Target, an ArsR family transcriptional regulator from Halobacteria: MDEAKRGVEAWKEHTTAFDRVRSIAEAVDRPRTAKYIAAEAAVSQTTAHEHLKRLAEMDVIRAVDGEDATRYEPDPLYARFRALRRLITDHDHEELLELKSDLQEQIEEFQEQYEVGSPETLREQAAETETAEETREYRKDASDWELALYHLSIANDAINNYREYADLDNRLHA

Starting minibinder, 66 residues: MSWKEFFKSRSEWNDIAEQFYEQIKPIPDKEDRKAILNGLLHIFEGHDDGTSQVEQLEALLEYLTS

Predicted complex (target, then binder):
């Protein structure tokens, strides 16, 4: 596809290899090898390996032992902290309360739809469904529910500690 | 309309979109920014479980074209 090729070439023209490796490594959905990340970031395997090692040393990503090679994935603590910082930077207290309410509503919708109390129970029900299509739907919704719970946890941290975090953010200008 | 205002009602959980937005926003040519996002969408649409990445990048593309 010419559009996709032009997109990658424009990306390479305007970014560094480090930027591309970092952004791909932070966006992978499961642990991936340096070879995989290099291909997606449009860099050599040697370059990807060098940058991934440094990113892991900085705790931006983490290295996980695979069967054949080291694999890399987003570091969950770094990702959580980055999400929290973004919430504090982009929202006032009232907006955070509104976000919390929206997340709670989404979670309640899952509970009502499936008549279960947790995404773990929903995944157990998925194993007992009659069709592959129904199984996939249950598993996808269980994953979306887990993500909503994760985001709610972060929003609660931001809400509960709002004054402290907002003060820290403002002190960057003192 | 700011990025924050645009995204407030669509998705508050846009860590992947924010990461790529920060990477492309200093690029002055808006057609280059759109081209980059379309290339990235193609990459992530080619993966079995890249749904969150695709959704976030689609929202960012919508923002840049609105």
């Amino acid at each position: 596809m010419d559009e996709a090729k032009r997109g990658v070439e424009a990306w390479k023209e305007h970014t560094t290899a480090f930027d591309r490796v970092r952004s791909i490594a932070e966006a992978v959905d499961r642990p991936r090898t340096a070879k995989y990340i290099a291909a997606e970031a449009a860099v050599s395997q040697t370059t990807a390996h060098e940058h991934l090692k440094r990113l892991a040393e900085m705790d931006v990503i983490r290295a996980v032992d695979g069967e054949d090679a080291t694999r890399y994935e987003p570091d969950p603590l770094y990702a959580r902290f980055r999400a929290l910082r973004r919430l504090i930077t982009d929202h006032d207290h009232e907006e955070l309360l509104e976000l919390k309410s929206d997340l709670q509503e989404q979670i309640e919708e899952f509970q009502e739809q499936y008549e279960v109390g947790s995404p773990e129970t929903l995944r157990e029900q998925a194993a007992e469904t009659e069709t592959a299509e129904e199984t996939r739907e249950y598993r996808k919704d269980a994953s979306d529910w887990e993500l909503a719970l994760y985001h709610l946890s972060i929003a609660n941290d931001a809400i509960n500690n709002y004054r402290e975090y907002a003060d820290l953010d403002n002190r960057l200008h003192a | 309309m700011s990025w924050k205002e645009f995204f407030k009602s669509r998705s508050e959980w846009n860590d992947i979109a924010e990461q790529f937005y920060e990477q492309i926003k200093p690029i002055p040519d808006k057609e280059d920014r759109k081209a980059i996002l379309n290339g990235l969408l193609h990459i992530f649409e080619g993966h079995d479980d890249g749904t969150s990445q695709v959704e976030q990048l689609e929202a960012l593309l919508e923002y840049l074209t609105s």

The site is largely helical. The binder's second and third helices lie against target W11, H14, S23 and A27, while its first helix and the following loop reach a patch around target L87, E95, L99 and H151. All structures and binding effects described here are computed, and none is measured experimentally. Each design is compared with the reference, the best sequence so far, beginning with the starting minibinder.

## Design 1

Changing E to A at position 12 and L to F at position 40 lowers predicted affinity. Binder E12, in a loop, hydrogen-bonds to target H91 and rests against L99; alanine keeps neither contact. In helix 3, binder F40 meets target W11 as leucine does, but the binder shifts overall. Either the lost loop contacts or the bulkier ring could be responsible.

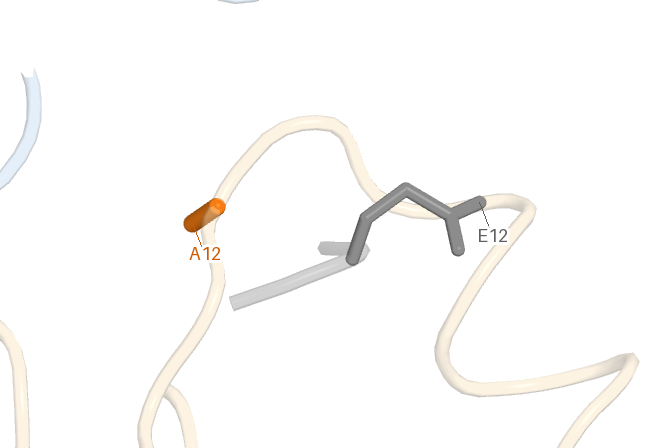
E to A at position 12, with the old binder overlaid on the new pose and no target residue near enough to draw; close-ups show old side chains gray, new ones orange and target residues blue. Dashes in these pictures mark polar contacts in a single prediction; the text follows the consensus of the predictions, so the two can differ.

## Design 2

With E to K at position 12 and F to W at position 20, predicted affinity is about the same. Binder K12 trades the glutamate's contacts for a salt bridge to target D144, close to the like-charged K140. In helix 2, binder W20 keeps target S23 and adds W11. Binder K8 loses its salt bridge to target E95, so gains and losses may cancel. The reference stays.

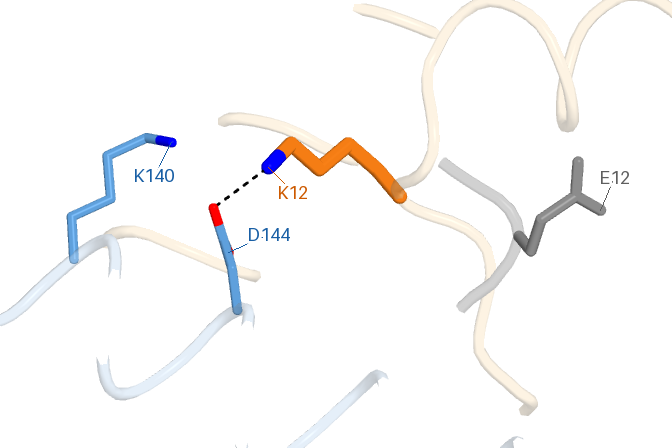
E to K at position 12, overlaid on the new pose, with target K140 and D144.

## Design 3

The edits F to M at position 20 and D to W at position 49 give lower predicted affinity. Binder W49 removes a loop charge near target D29, contacts target I24, A27 and V28, and hydrogen-bonds to Y36 and E40. Binder M20, however, gives up target S23 and only grazes W11. Losing that ring, along with several contacts elsewhere, may outweigh the gains.

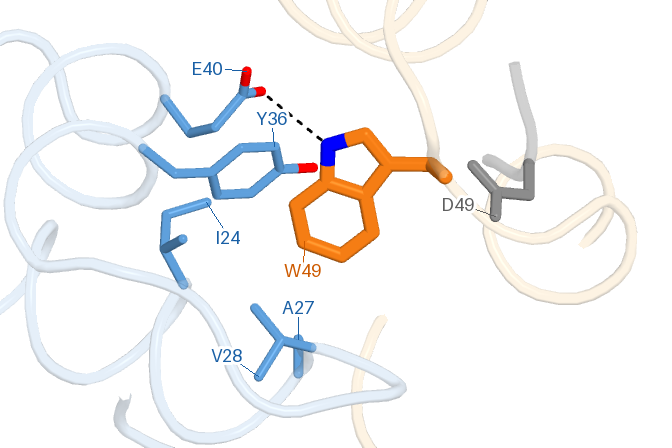
D to W at position 49, overlaid on the new pose, with target I24, A27, V28, Y36 and E40.

## Design 4

Pairing L to F at position 40 with H to A at position 42 lowers predicted affinity. Both sit in helix 3. Binder F40 still meets target W11, while A42 loses the histidine's contact with target A4. The phenylalanine is shared with design 1, which suggests a poor fit beside target W11, though neither design isolates it.

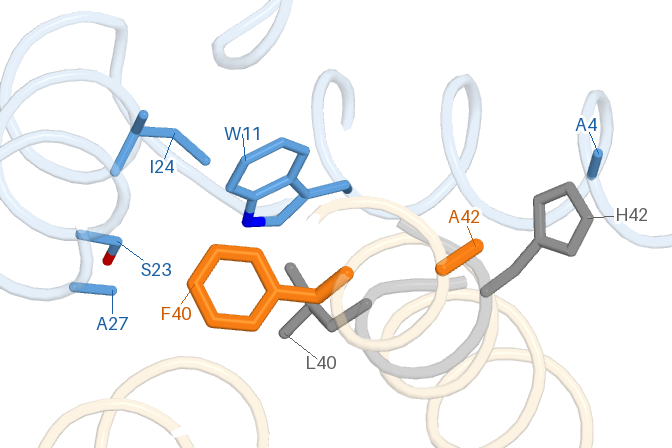
L to F at position 40 and H to A at position 42, with target A4, W11 and neighbours.

## Design 5

After A to I at position 35 and F to I at position 44, predicted affinity is far lower. In the reference's helix 3, A35 just brushes target G7 and F44 lies against target A27. The edited binder cannot be placed reliably, so there are no new contacts to compare. Crowding at 35 or a poorly fitting branched side chain at 44 is plausible.

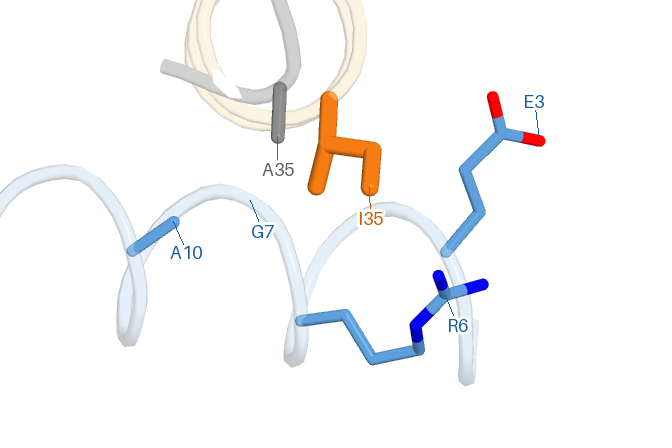
A to I at position 35, with target E3, R6, G7 and A10.

## Design 6

This design changes I to L at position 27 and F to R at position 44, and predicted affinity is much lower. The original loop isoleucine touches target H14 and the phenylalanine target A27, but no dependable binding arrangement emerges for their replacements. Leucine is a conservative change, so placing a charge against nonpolar target A27 seems the likelier cause.

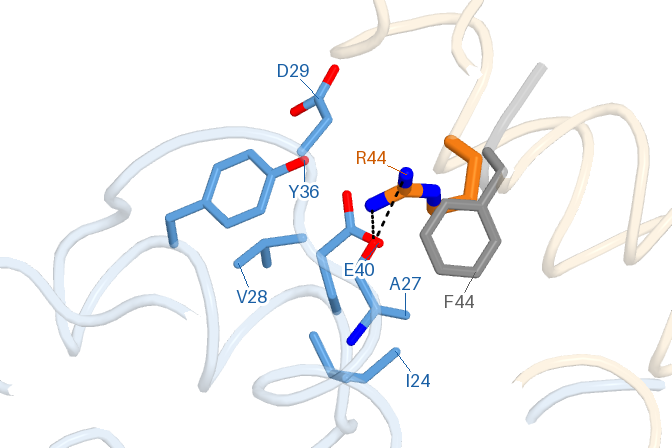
F to R at position 44, with target I24, A27, V28 and neighbours.

## Design 7

Changing Q to N at position 23 and D to G at position 32 leaves predicted affinity far lower. Binder Q23, in helix 2, hydrogen-bonds to target W11, S23 and the D19 backbone, while binder D32 bonds to target H14. The new complex is too uncertain to read. Asparagine may be too short for the glutamine's network, and glycine may loosen helix 3.

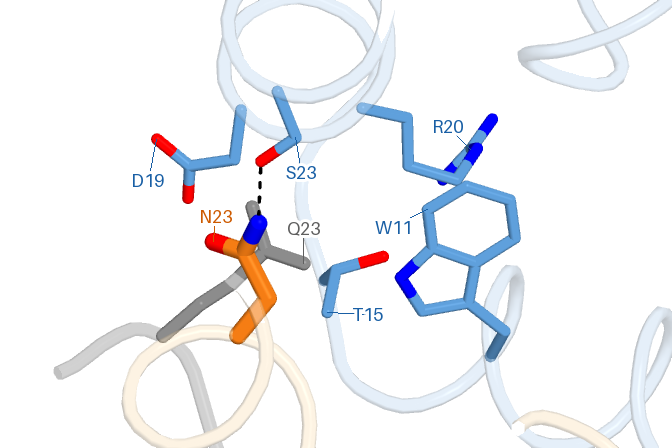
Q to N at position 23, with target W11, T15, D19, R20 and S23.

## Design 8

With Q to H at position 23 and I to H at position 27, predicted affinity is lower. Binder H23 retains the hydrogen bond to target S23 but loses those to W11 and D19. Binder H27 gains one to target H14 as binder D32 loses its own. A rigid ring may be unable to reproduce the glutamine's bonding geometry.

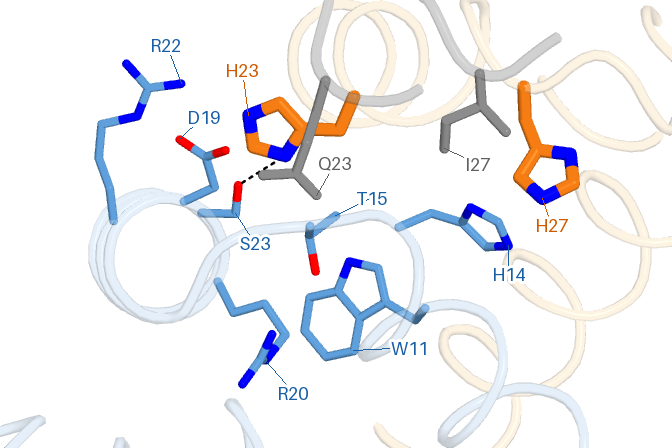
Q to H at position 23 and I to H at position 27, with target W11, H14, D19 and S23.

## Design 9

Editing I to V at position 27 and F to M at position 44 leaves predicted affinity essentially level. Binder V27 still touches target H14, and binder M44 still covers target A27. Nonpolar replacements that preserve these contacts appear tolerable. Other contacts come and go, including a lost bond from binder D32 to target H14, and neither edit is kept.

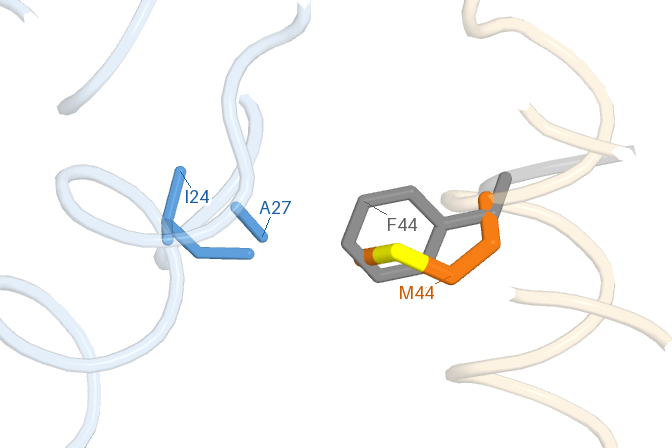
F to M at position 44, with target I24 and A27.

## Design 10

The combination of N to H at position 14 and Q to M at position 23 has lower predicted affinity. The binder's loop position 14 loses only a marginal contact with target R86. Binder M23 fits against target W11, T15 and D19 but makes none of the glutamine's hydrogen bonds, suggesting that filling this space is not enough.

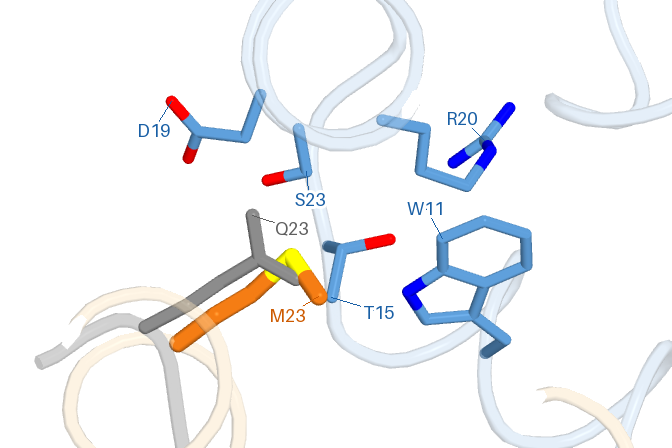
Q to M at position 23, with target W11, T15, D19, R20 and S23.

## Design 11

With S to G at position 11 and W to I at position 13, predicted affinity is higher. In the binder's loop, I13 loses the tryptophan's hydrogen bond to target H151 but still sits against L87 and H151, and adds L99. Binder G11 skims target L99, D102 and Q106, where serine has no lasting contact. A flexible glycine and a compact aliphatic side chain may settle better on this leucine-rich patch. Both edits enter the new reference.

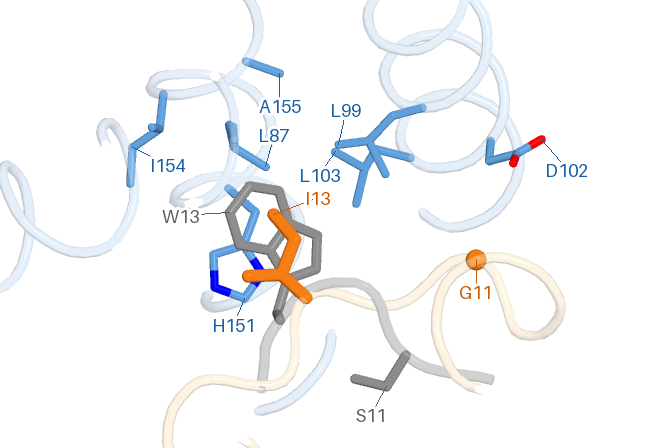
S to G at position 11 and W to I at position 13, with target L87, L99, D102 and H151.

## Design 12

Changing F to G at position 20 and T to S at position 51 makes predicted affinity far lower. Binder F20 loses its contact with target S23, and binder T51, in helix 4, its contact with target K140. Glycine removes the side chain and tends to destabilize helices, so it is probably the costlier edit, consistent with design 3.

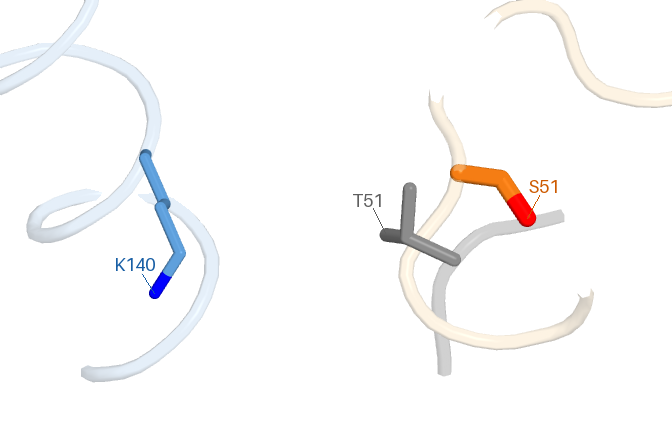
T to S at position 51, with target K140.

## Design 13

The edits I to M at position 16 and D to S at position 32 barely move predicted affinity, and the reference stands. In helix 2, binder M16 only brushes target A27, which isoleucine contacts more fully. Binder S32 loses the hydrogen bond to target H14 and just grazes A10 and H14. That bond appears dispensable, so its loss probably does not explain earlier declines.

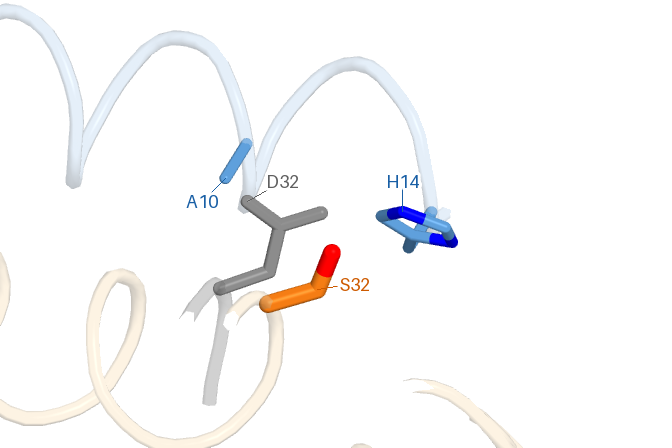
D to S at position 32, with target A10 and H14.

## Design 14

Pairing Q to I at position 19 with H to R at position 47 gives higher predicted affinity. In helix 2, binder I19 keeps target S23 and replaces a hydrogen bond to E26 with packing. The binder's loop residue H47 hydrogen-bonds to target Y36 and E40; arginine instead forms a salt bridge with target E40 and bonds to the A27 backbone. A long cation plausibly suits this acidic patch, though binder D15, F20 and I36 also gain contacts. Both edits are carried forward.

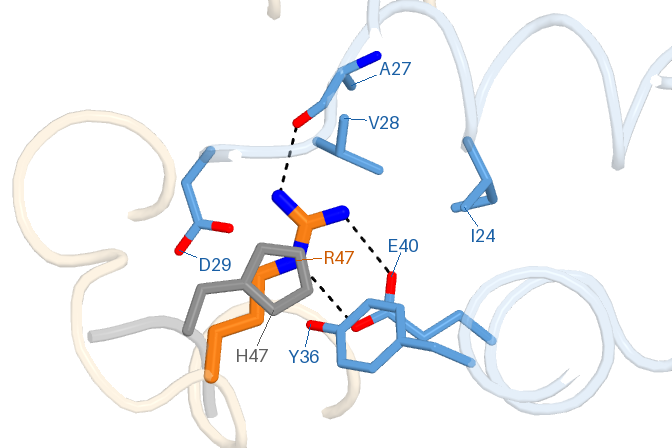
H to R at position 47, with target A27, D29, Y36 and E40.

## Design 15

After L to F at position 40 and I to M at position 43, predicted affinity is lower. Binder F40 adds target I24 to its W11 contact. Nearby in helix 3, binder M43 keeps target E40 but exchanges W11 for I24 and V28. The binder shifts, and its F20 leaves target S23. Extra bulk may disturb the fit despite the added contacts.

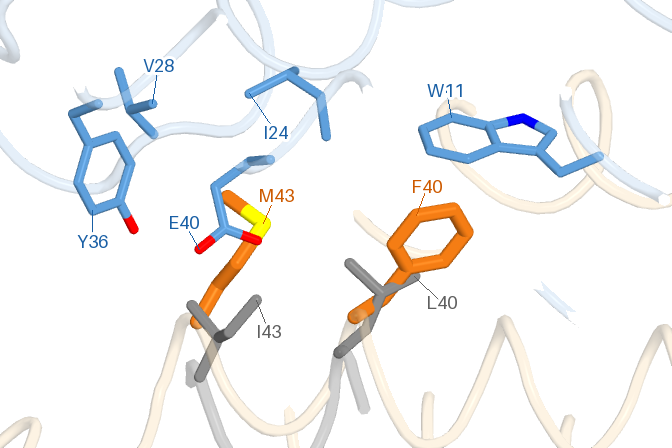
L to F at position 40 and I to M at position 43, overlaid on the new pose, with target W11, I24, V28 and E40.

## Design 16

With G to N at position 11 and Q to R at position 53, predicted affinity holds roughly steady. Binder N11 swaps the glycine's backbone hydrogen bond to target Q106 for a bond to D102. In helix 4, binder R53 lies against target D29 and forgoes the glutamine's bond to the A27 backbone. These look like even trades, and neither is kept.

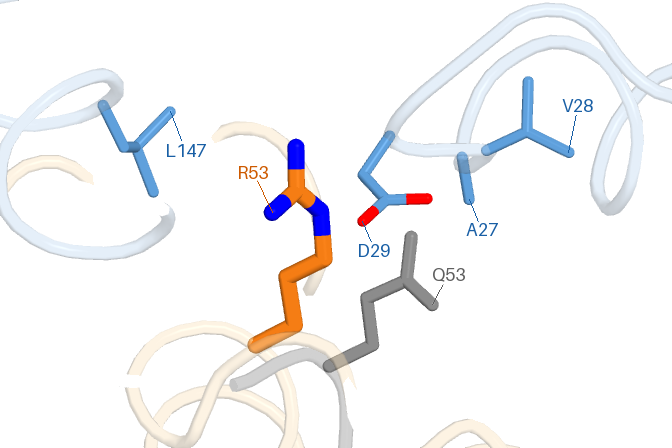
Q to R at position 53, with target A27, V28, D29 and L147.

## Design 17

Changing H to I at position 42 and E to D at position 55 leaves predicted affinity about the same. Binder I42 retains target A4. In helix 4, binder D55 preserves the salt bridge to target K140 and remains near the like-charged D144. Similar contacts probably account for the similar result, and the reference stays.

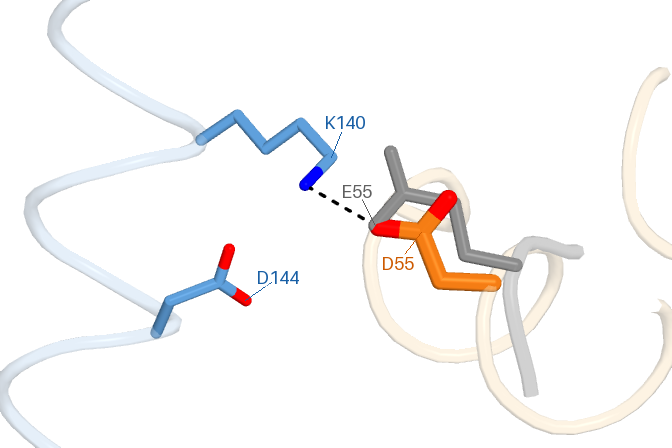
E to D at position 55, with target K140 and D144.

## Design 18

The edits I to F at position 36 and H to Q at position 42 bring no clear change in predicted affinity and are not kept. In helix 3, binder F36 retains target W11 but trades A10 and H14 for G7, while binder Q42 releases target A4. Binder Q23 loses its bonds to target D19 and S23, hinting that its remaining bond to W11 matters more.

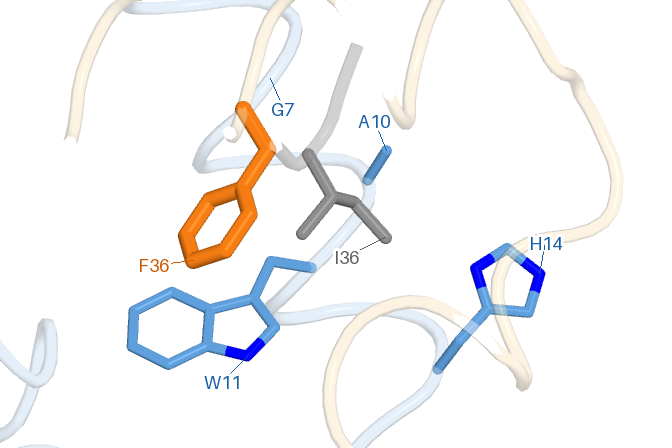
I to F at position 36, with target G7, A10, W11 and H14.

## What the predictions favor

Design 14 is the best overall, with far higher predicted affinity than the start. It carries S to G at position 11, W to I at position 13, Q to I at position 19 and H to R at position 47.

Final sequence: MSWKEFFKSRGEINDIAEIFYEQIKPIPDKEDRKAILNGLLHIFEGRDDGTSQVEQLEALLEYLTS

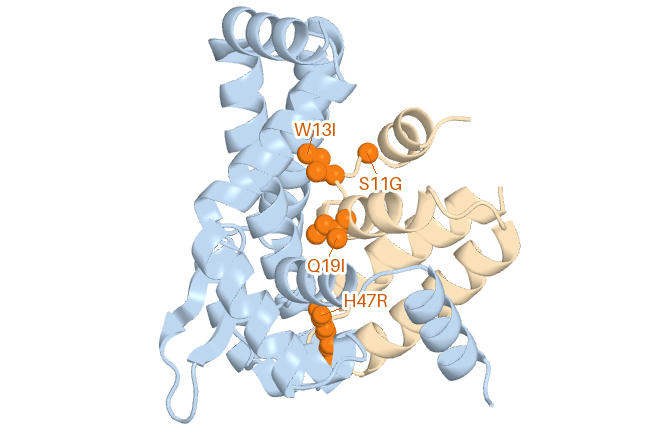
The final complex, with the target pale blue, the binder pale orange and side chains that differ from the start as orange spheres.

Because the edits come in pairs, preferences at single positions are inferences. At the centre of the interface, the predictions favor glutamine at binder position 23, hydrogen-bonded to target W11, with an aromatic ring at 20, leucine at 40, and phenylalanine or methionine at 44. Around this centre, they favor binder G11 with I13 against the target's L99 patch, and nonpolar binder I19 together with R47, whose charge pairs with target E40. Binder positions 16, 27, 32, 36, 42, 53 and 55 tolerate some change, as does 11.

The binder edits to avoid are those that accompany lower predicted affinity: replacing Q23, removing the ring at 20, enlarging L40 to phenylalanine, placing isoleucine or arginine at 44, and putting glycine into the helices at 20 or 32.